The starting design is an antibody Fv set against a HIRAN domain-containing protein from Lactobacillaceae.

Target sequence: MPKLSENDPLALMREPNNEFDEHAISVYTTGGLKLGYLPRSNNLILSRLMDEGNLLFGKTKTFHWDGKRLYLVVKVYMRA

Starting design: VH: QVQLVQSGAEVKKPGASVKVSCKASGYTFTDYAIHWVRQAPGQGLEWMGWINPDSGVTNFAQIFQGRVTLTRDTSISTAYMDLNRLKSDDTAVYYCARFLVDEKNLFTSGLDVWGAGTTVTVSS VL: DIQMTQSPSSLSASVGDRVTITCQASQDVGDYVNWYQQQPGKAPKLLIYDTDTLHTGVPSRFSGSGSGTDFTFTISSLQPEDIGTYYCQQTFILPTFGGGTKLEIK

Backbone model:
Amino acid sequence: MPKLSENDPLALMREPNNEFDEHAISVYTTGGLKLGYLPRSNNLILSRLMDEGNLLFGKTKTFHWDGKRLYLVVKVYMRA
Amino acid sequence: QVQLVQSGAEVKKPGASVKVSCKASGYTFTDYAIHWVRQAPGQGLEWMGWINPDSGVTNFAQIFQGRVTLTRDTSISTAYMDLNRLKSDDTAVYYCARFLVDEKNLFTSGLDVWGAGTTVTVSS
Amino acid sequence: DIQMTQSPSSLSASVGDRVTITCQASQDVGDYVNWYQQQPGKAPKLLIYDTDTLHTGVPSRFSGSGSGTDFTFTISSLQPEDIGTYYCQQTFILPTFGGGTKLEIK
């Protein structure tokens, strides 16, 4: 089980050319490890904010490790 | 042995561009981000950005946005840093470094392996 | 960007002394602070990551503590090979370094 804490910092990266989701937002650790993607259901507003030049970042809220997959709930913040 | 080997020193004029290479060996190149850090003469360390070698995704310090490009060639385990529109205050040693992923804590760690640095001198 | 204010900017100490260096972050960075040593003419070397975790092969005389905005790096008994400049780094967002502390040995 990976060590995790609430409020672990996350980088959010826009992928406008993603062939499966034009609103895709990928999630990285602040040091550059890719963790996955934000759910499609949350991407429309967030992707538009990012495409307008706003800097978004994330923090972990909750997590669950089932032995194979890591499930994260991510808080999203906008930096002024 | 885990190593990052950087390209040799460069002398450039203002307005030119420079490309510094960083070849990794002794580990799986695509498993660790590569960070770039510079140090002007007599000054402290300045973080420039990182690249994820698997995805090619990059992140930069705001002061370098639009001037720095980070790329990689996974077939030769090499990362690259391009800096354009060079100014005299870009004179510095440029380091590449690997960002450690601790198997017990995936969210943060530190720059555990550094290249020896590449001196870039910008003078007229 | 998060600013890391490192103190002191330089210090001089004797072999065997306890040395303390501090970093203050401009906002809460949790436990995401690293410490590096750079000896003259060399690349930086990771000593401590995530506030208090000793990197492999680093002597136990080095330690770190703190959380949030206030972080401390300590050498419990200074050795001659500990000369150099020490840097803190936050990895919370857009990793940034402190200004450095030059450590000289008398």

Numbering is sequential along each chain; antibody residues are labeled VH or VL, and unlabeled residues belong to the target. VH His35, Trp50 and Asn52 hydrogen-bond to the backbone of the Thr30–Gly31–Gly32 loop, with Tyr28 packed alongside. CDR-H3 reaches the target's N-terminal segment, while VL Tyr32 and Phe92 lie against Asp8 and Pro9. All structures and outcomes here are computed predictions, and none has been measured.

## Step 1: VH L106Y

This CDR-H3 edit is predicted to be harmless. Tyrosine keeps leucine's packing on Pro2 and Leu33 and also reaches Leu70, but the extra contact brings no advantage, so leucine stays.

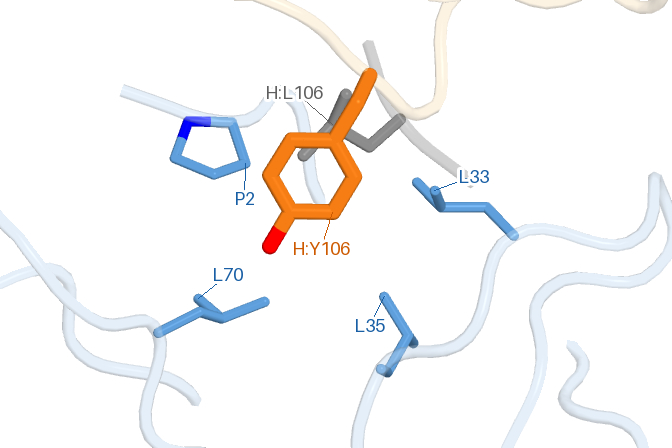
VH L106Y beside Pro2, Leu33 and Leu70, with the old side chain gray, the new one orange and target residues blue. Throughout, dashed lines are the polar contacts of just the one model drawn; only those that persist from model to model count as bonds in the text.

## Step 2: VH T108S

The score is essentially unchanged by T108S. Neither residue touches the target steadily, so the lost methyl group probably matters little. Threonine is retained.

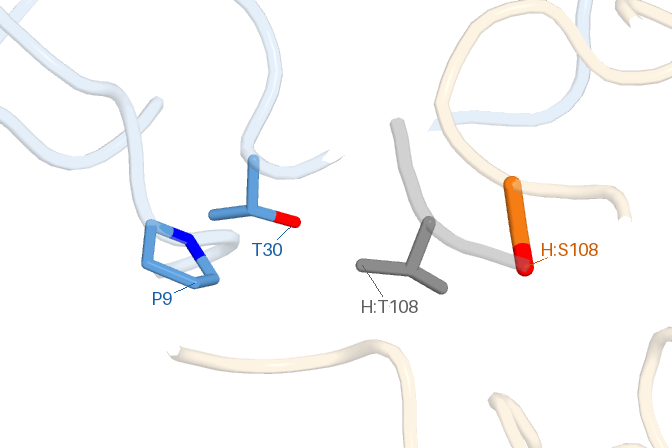
VH T108S with Pro9 and Thr30.

## Step 3: VH A33I

A33I, in CDR-H1, is predicted to be severely damaging. Alanine packs directly on Gly32, and with isoleucine no reliable pose emerges. A branched side chain probably cannot fit so close to the target's backbone.

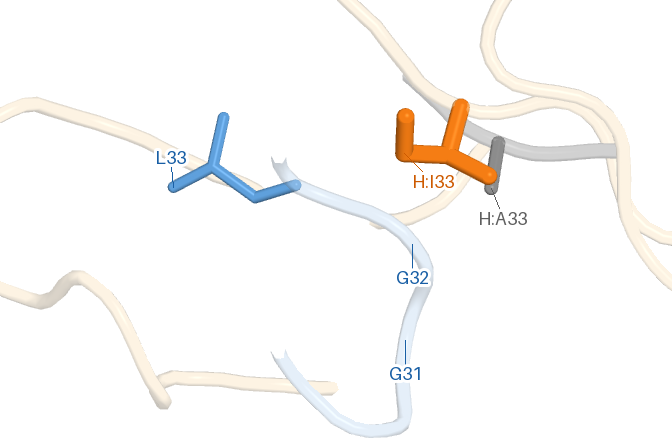
VH A33I with Gly31, Gly32 and Leu33.

## Step 4: VL I93S

This CDR-L3 edit is superior by the score and gives the best design so far. Isoleucine packs on Phe57, whereas serine only grazes Thr30, and VH Asn59 leaves Met13. These losses do not explain the gain.

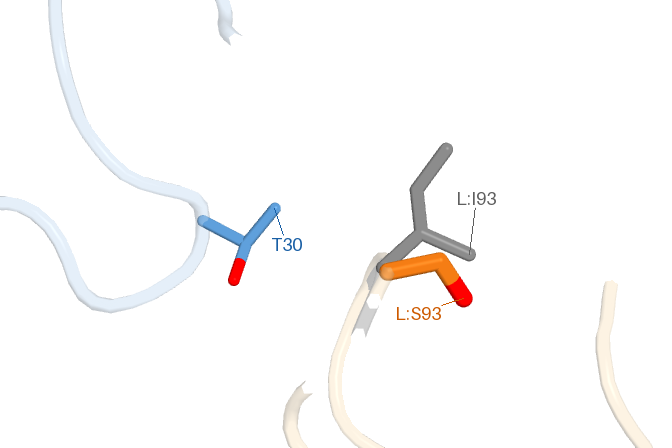
VL I93S near Thr30, with the old binder laid onto the new pose.

## Step 5: VL S93F

Phenylalanine at the same position is predicted to be tolerated. It too only brushes Thr30, while VH Asn59 returns to Met13. Small size alone therefore seems not to explain serine's advantage over isoleucine. Serine stays.

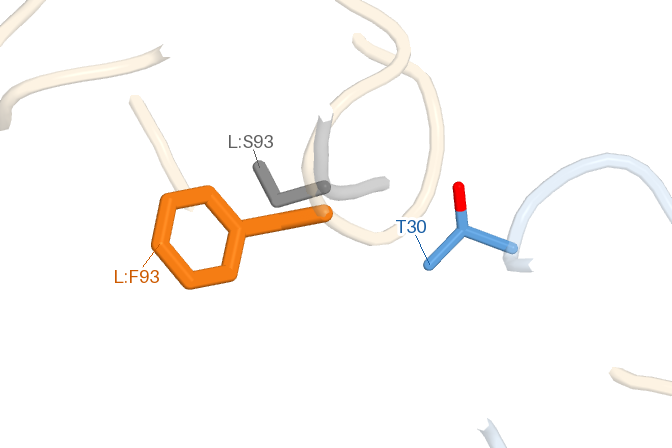
VL S93F near Thr30.

## Step 6: VH W50M

W50M, in CDR-H2, is far inferior by the score. Tryptophan covers Tyr28 and the Thr30–Gly32 loop and hydrogen-bonds to the Thr30 backbone. Methionine lacks both the flat ring and its NH donor, and the complex can no longer be modelled with confidence.

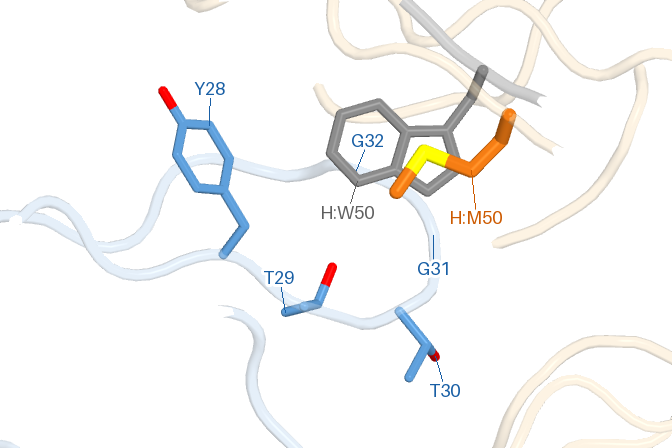
VH W50M with Tyr28 and Thr29 through Gly32.

## Step 7: VH L106N and VL P95A

Together these edits are predicted to be harmful. VH Asn106 keeps Pro2 but loses Leu33, and VL Ala95 gives up proline's faint touch on Thr30. Reduced hydrophobic packing or a looser CDR-L3 could be responsible.

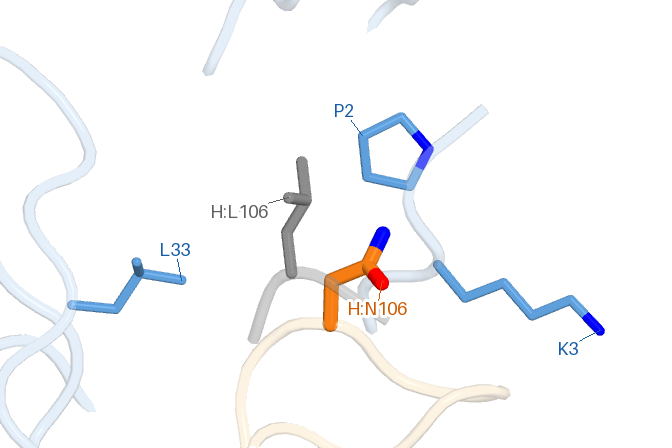
VH L106N with Pro2, Lys3 and Leu33.

## Step 8: VH E103D and VL Y32E

The pair is inferior by the score. VL Tyr32 packs on Asp8 and hydrogen-bonds to it, while glutamate puts a like charge beside it. Repulsion is a plausible cause, although VH Asp103 also loses a marginal contact with Pro2.

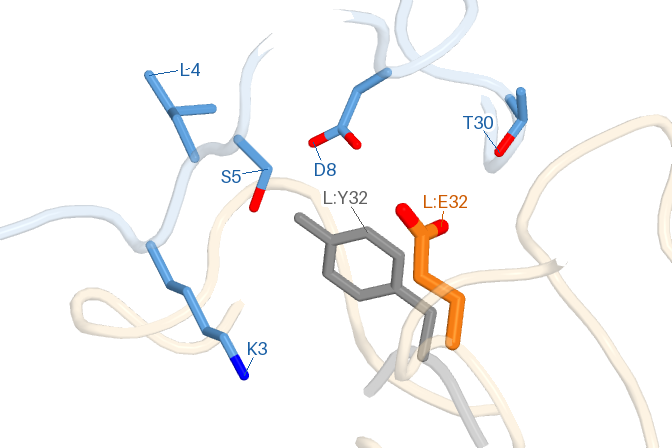
VL Y32E with Lys3, Ser5 and Asp8.

## Step 9: VH F107R and VL F92Q

Replacing both phenylalanines is predicted to be damaging. VH Arg107 packs only on Lys3, abandoning Leu4, Asp8, Leu10 and Thr29, and VL Gln92 keeps Pro9 but loses Asp8. Either loss of aromatic packing may contribute.

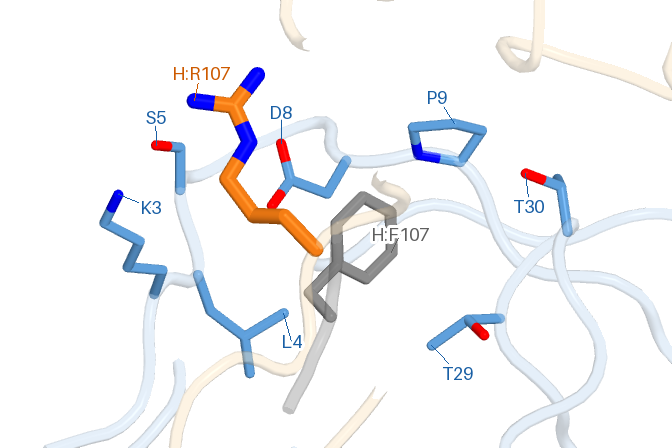
VH F107R with Lys3, Leu4, Asp8 and Thr29.

## Step 10: VH F99D and VL P95T

This variant scores as inferior to the best design so far. VH Phe99 rests on Gly31, which aspartate scarcely reaches, and VL Thr95 loses the light contact with Thr30. A carboxylate is probably a poor cover for glycine, but the proline's share is unresolved.

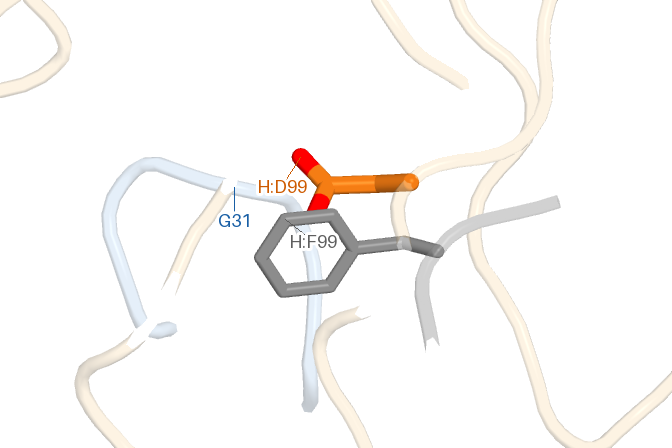
VH F99D with Gly31.

## Step 11: VH S55R and VL G30N

These edits are predicted to be advantageous, and both are carried forward. VH Arg55 trades serine's hydrogen bond to Tyr28 for salt bridges with Glu15 and Glu19, despite sitting near the positive Lys34. VL Asn30 hydrogen-bonds to Ser5 and Asp8, where glycine made no steady contact.

Elsewhere, VH Asp54 pairs with Lys34, and VL Asp50 replaces VL Asp31 as the partner of Lys3. Both edits suit their polar surroundings, and neither can claim the gain alone.

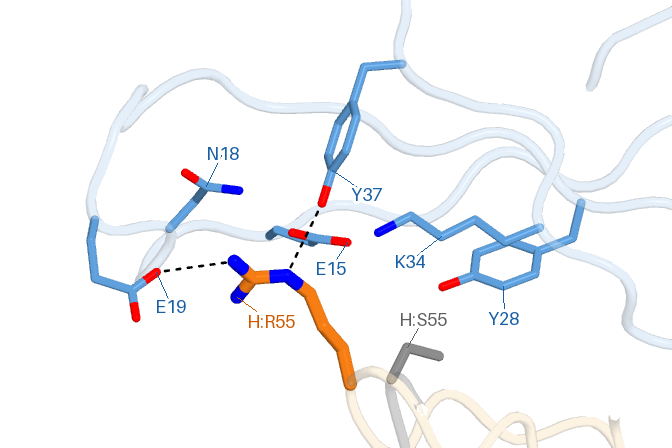
VH S55R with Glu15, Glu19, Tyr28 and Lys34.

## Step 12: VH K104V

K104V is predicted to be harmless. The backbone hydrogen bond to Lys3 gives way to a glancing contact, which suggests that this bond is dispensable. Lysine is kept.

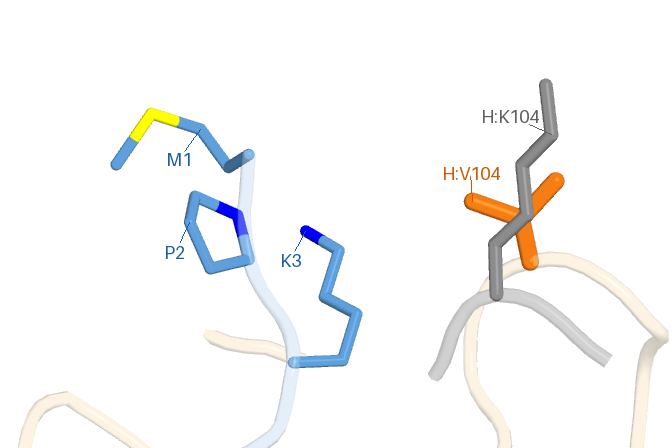
VH K104V with Met1, Pro2 and Lys3.

## Step 13: VL N30G and VL S93I

Restoring these two starting residues is predicted to be very harmful. VL Gly30 loses the bonds to Ser5 and Asp8, while VL Ile93 now packs on Pro9. VH Arg55 evidently cannot sustain the gains alone, though the two reversions cannot be weighed separately.

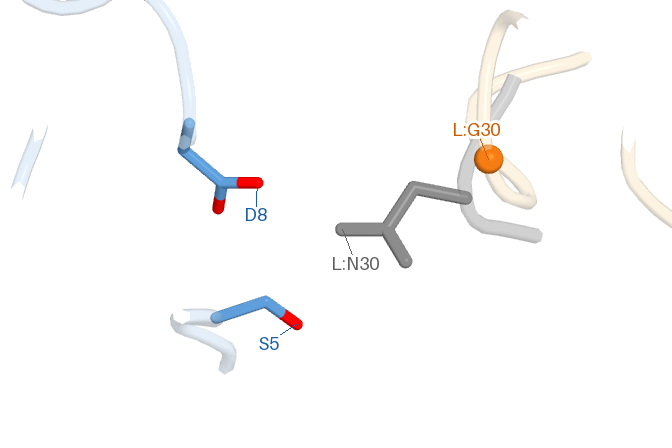
VL N30G with Ser5 and Asp8.

## Step 14: VL Y32S and VL F92W

By the score, this combination is inferior. VL Trp92 spreads over Asn7, Asp8 and Pro9, but VL Ser32 loses tyrosine's packing and hydrogen bond at Asp8. As in step 8, removing the tyrosine accompanies a setback, again alongside another edit.

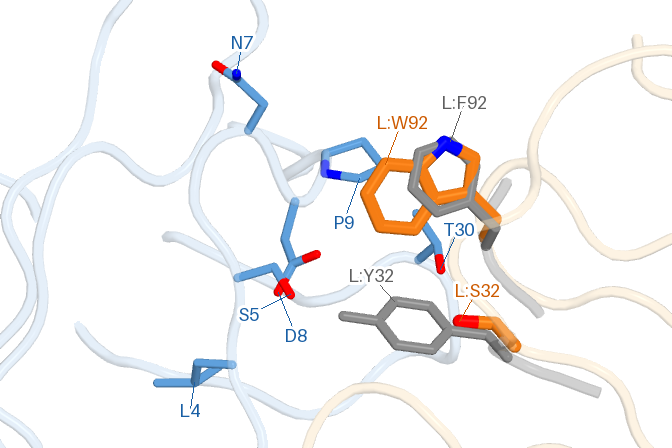
VL Y32S and F92W with Asn7, Asp8 and Pro9.

## Step 15: VH W50N

The prediction for W50N is strongly damaging, with no dependable pose. Asparagine can donate a hydrogen bond but cannot span Tyr28, Gly31 and Gly32. Taken with methionine, this suggests that neither polarity nor hydrophobicity alone replaces the indole ring.

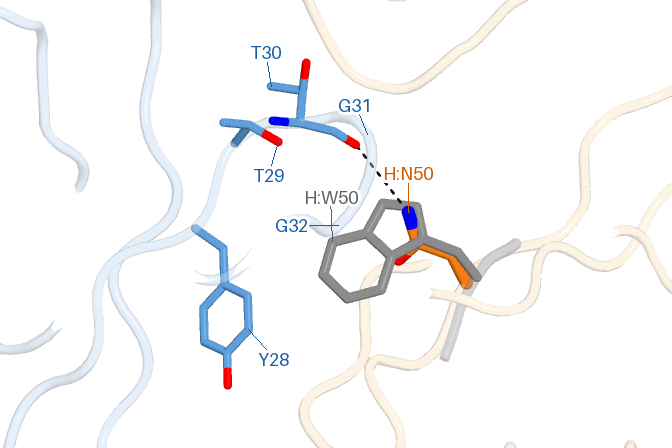
VH W50N with Tyr28 and Thr29 through Gly32.

## Step 16: VH N105R and VH F107L

The two edits are predicted to be tolerated, and are not retained. VH Arg105, like asparagine, hardly meets Lys3. VH Leu107 keeps Leu4, Thr29 and Leu35 but loses Asp8, Leu10 and Thr60, and the VL Asp50 salt bridge to Lys3 lapses. A smaller hydrophobic residue appears sufficient here.

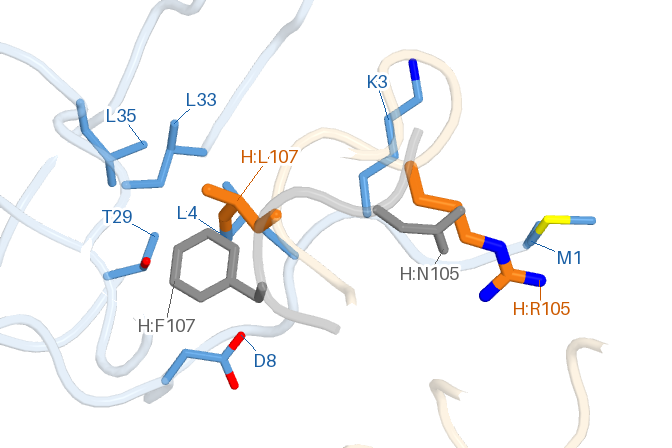
VH N105R and F107L with Lys3, Leu4, Thr29 and Leu35.

## Step 17: VL T91W

T91W, in CDR-L3, is predicted to be very helpful and yields the best design so far. Tryptophan preserves the backbone hydrogen bond to Thr30 and adds packing on Lys3, whose long aliphatic stem suits an aromatic face.

The neighborhood rearranges too. VH Tyr32 and Thr108 take over Leu33 from VH Leu106, VH Asn105 bonds to the Met1 backbone, VH Lys104 releases Lys3, and VH Phe107 leaves Leu4. The gain may reflect this resettling as well as the ring's own contact.

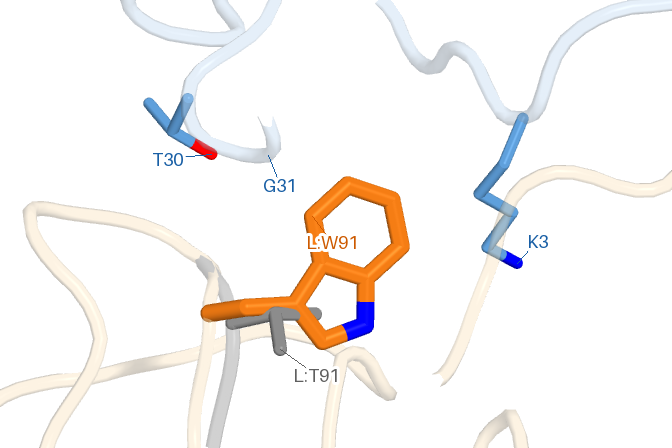
VL T91W with Lys3, Thr30 and Gly31.

## Step 18: VH N52D and VL F92Y

This pair is predicted to be harmful. VH Asp52 gains a hydrogen bond to Tyr28 but loses the one to the Gly32 backbone, while VL Tyr92 bonds to the Asn7 backbone and adds packing on Asp8. VH Tyr32 leaves Leu33, and VH Asp54 parts from Lys34. The new contacts apparently fail to repay these losses.

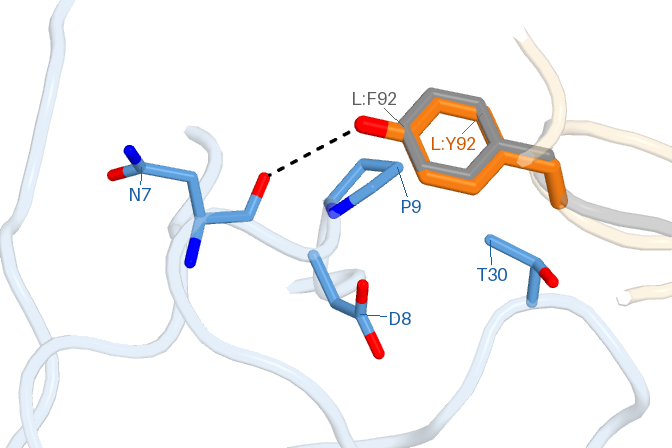
VL F92Y with Asn7, Asp8 and Pro9.

## The resulting design

The best design overall comes from step 17 and carries VH S55R with VL G30N, T91W and I93S. It is far superior to the start by the score, with a confidently modelled interface.

Final design: VH: QVQLVQSGAEVKKPGASVKVSCKASGYTFTDYAIHWVRQAPGQGLEWMGWINPDRGVTNFAQIFQGRVTLTRDTSISTAYMDLNRLKSDDTAVYYCARFLVDEKNLFTSGLDVWGAGTTVTVSS VL: DIQMTQSPSSLSASVGDRVTITCQASQDVNDYVNWYQQQPGKAPKLLIYDTDTLHTGVPSRFSGSGSGTDFTFTISSLQPEDIGTYYCQQWFSLPTFGGGTKLEIK

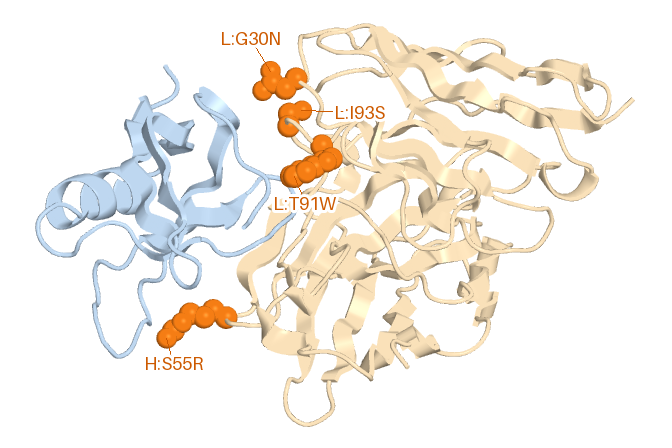
The final complex, with the target pale blue, the binder pale orange and side chains that differ from the start as orange spheres.

The predictions favor a close fit around the Thr30–Gly32 loop, with tryptophan at VH 50, a small residue at VH 33, and backbone hydrogen bonds from VH His35 and Asn52. Tryptophan at VL 91, linking that loop to Lys3, is the clearest single improvement.

Paired edits give weaker support to VH Phe99 over Gly31, VL Tyr32 at Asp8, VL Phe92 on Pro9, and VH Arg55 facing Glu15 and Glu19. VL Asn30 is favored together with that arginine, although its hydrogen bonds are not steady in the final model. VH 106 and 107 appear to accept more than one hydrophobic side chain, and VL 93 accepts serine or phenylalanine.

The predictions argue against bulk at VH 33, loss of the ring at VH 50 and isoleucine at VL 93, and more tentatively against negative charge beside Asp8 or polar replacements for the hydrophobic residues of CDR-H3.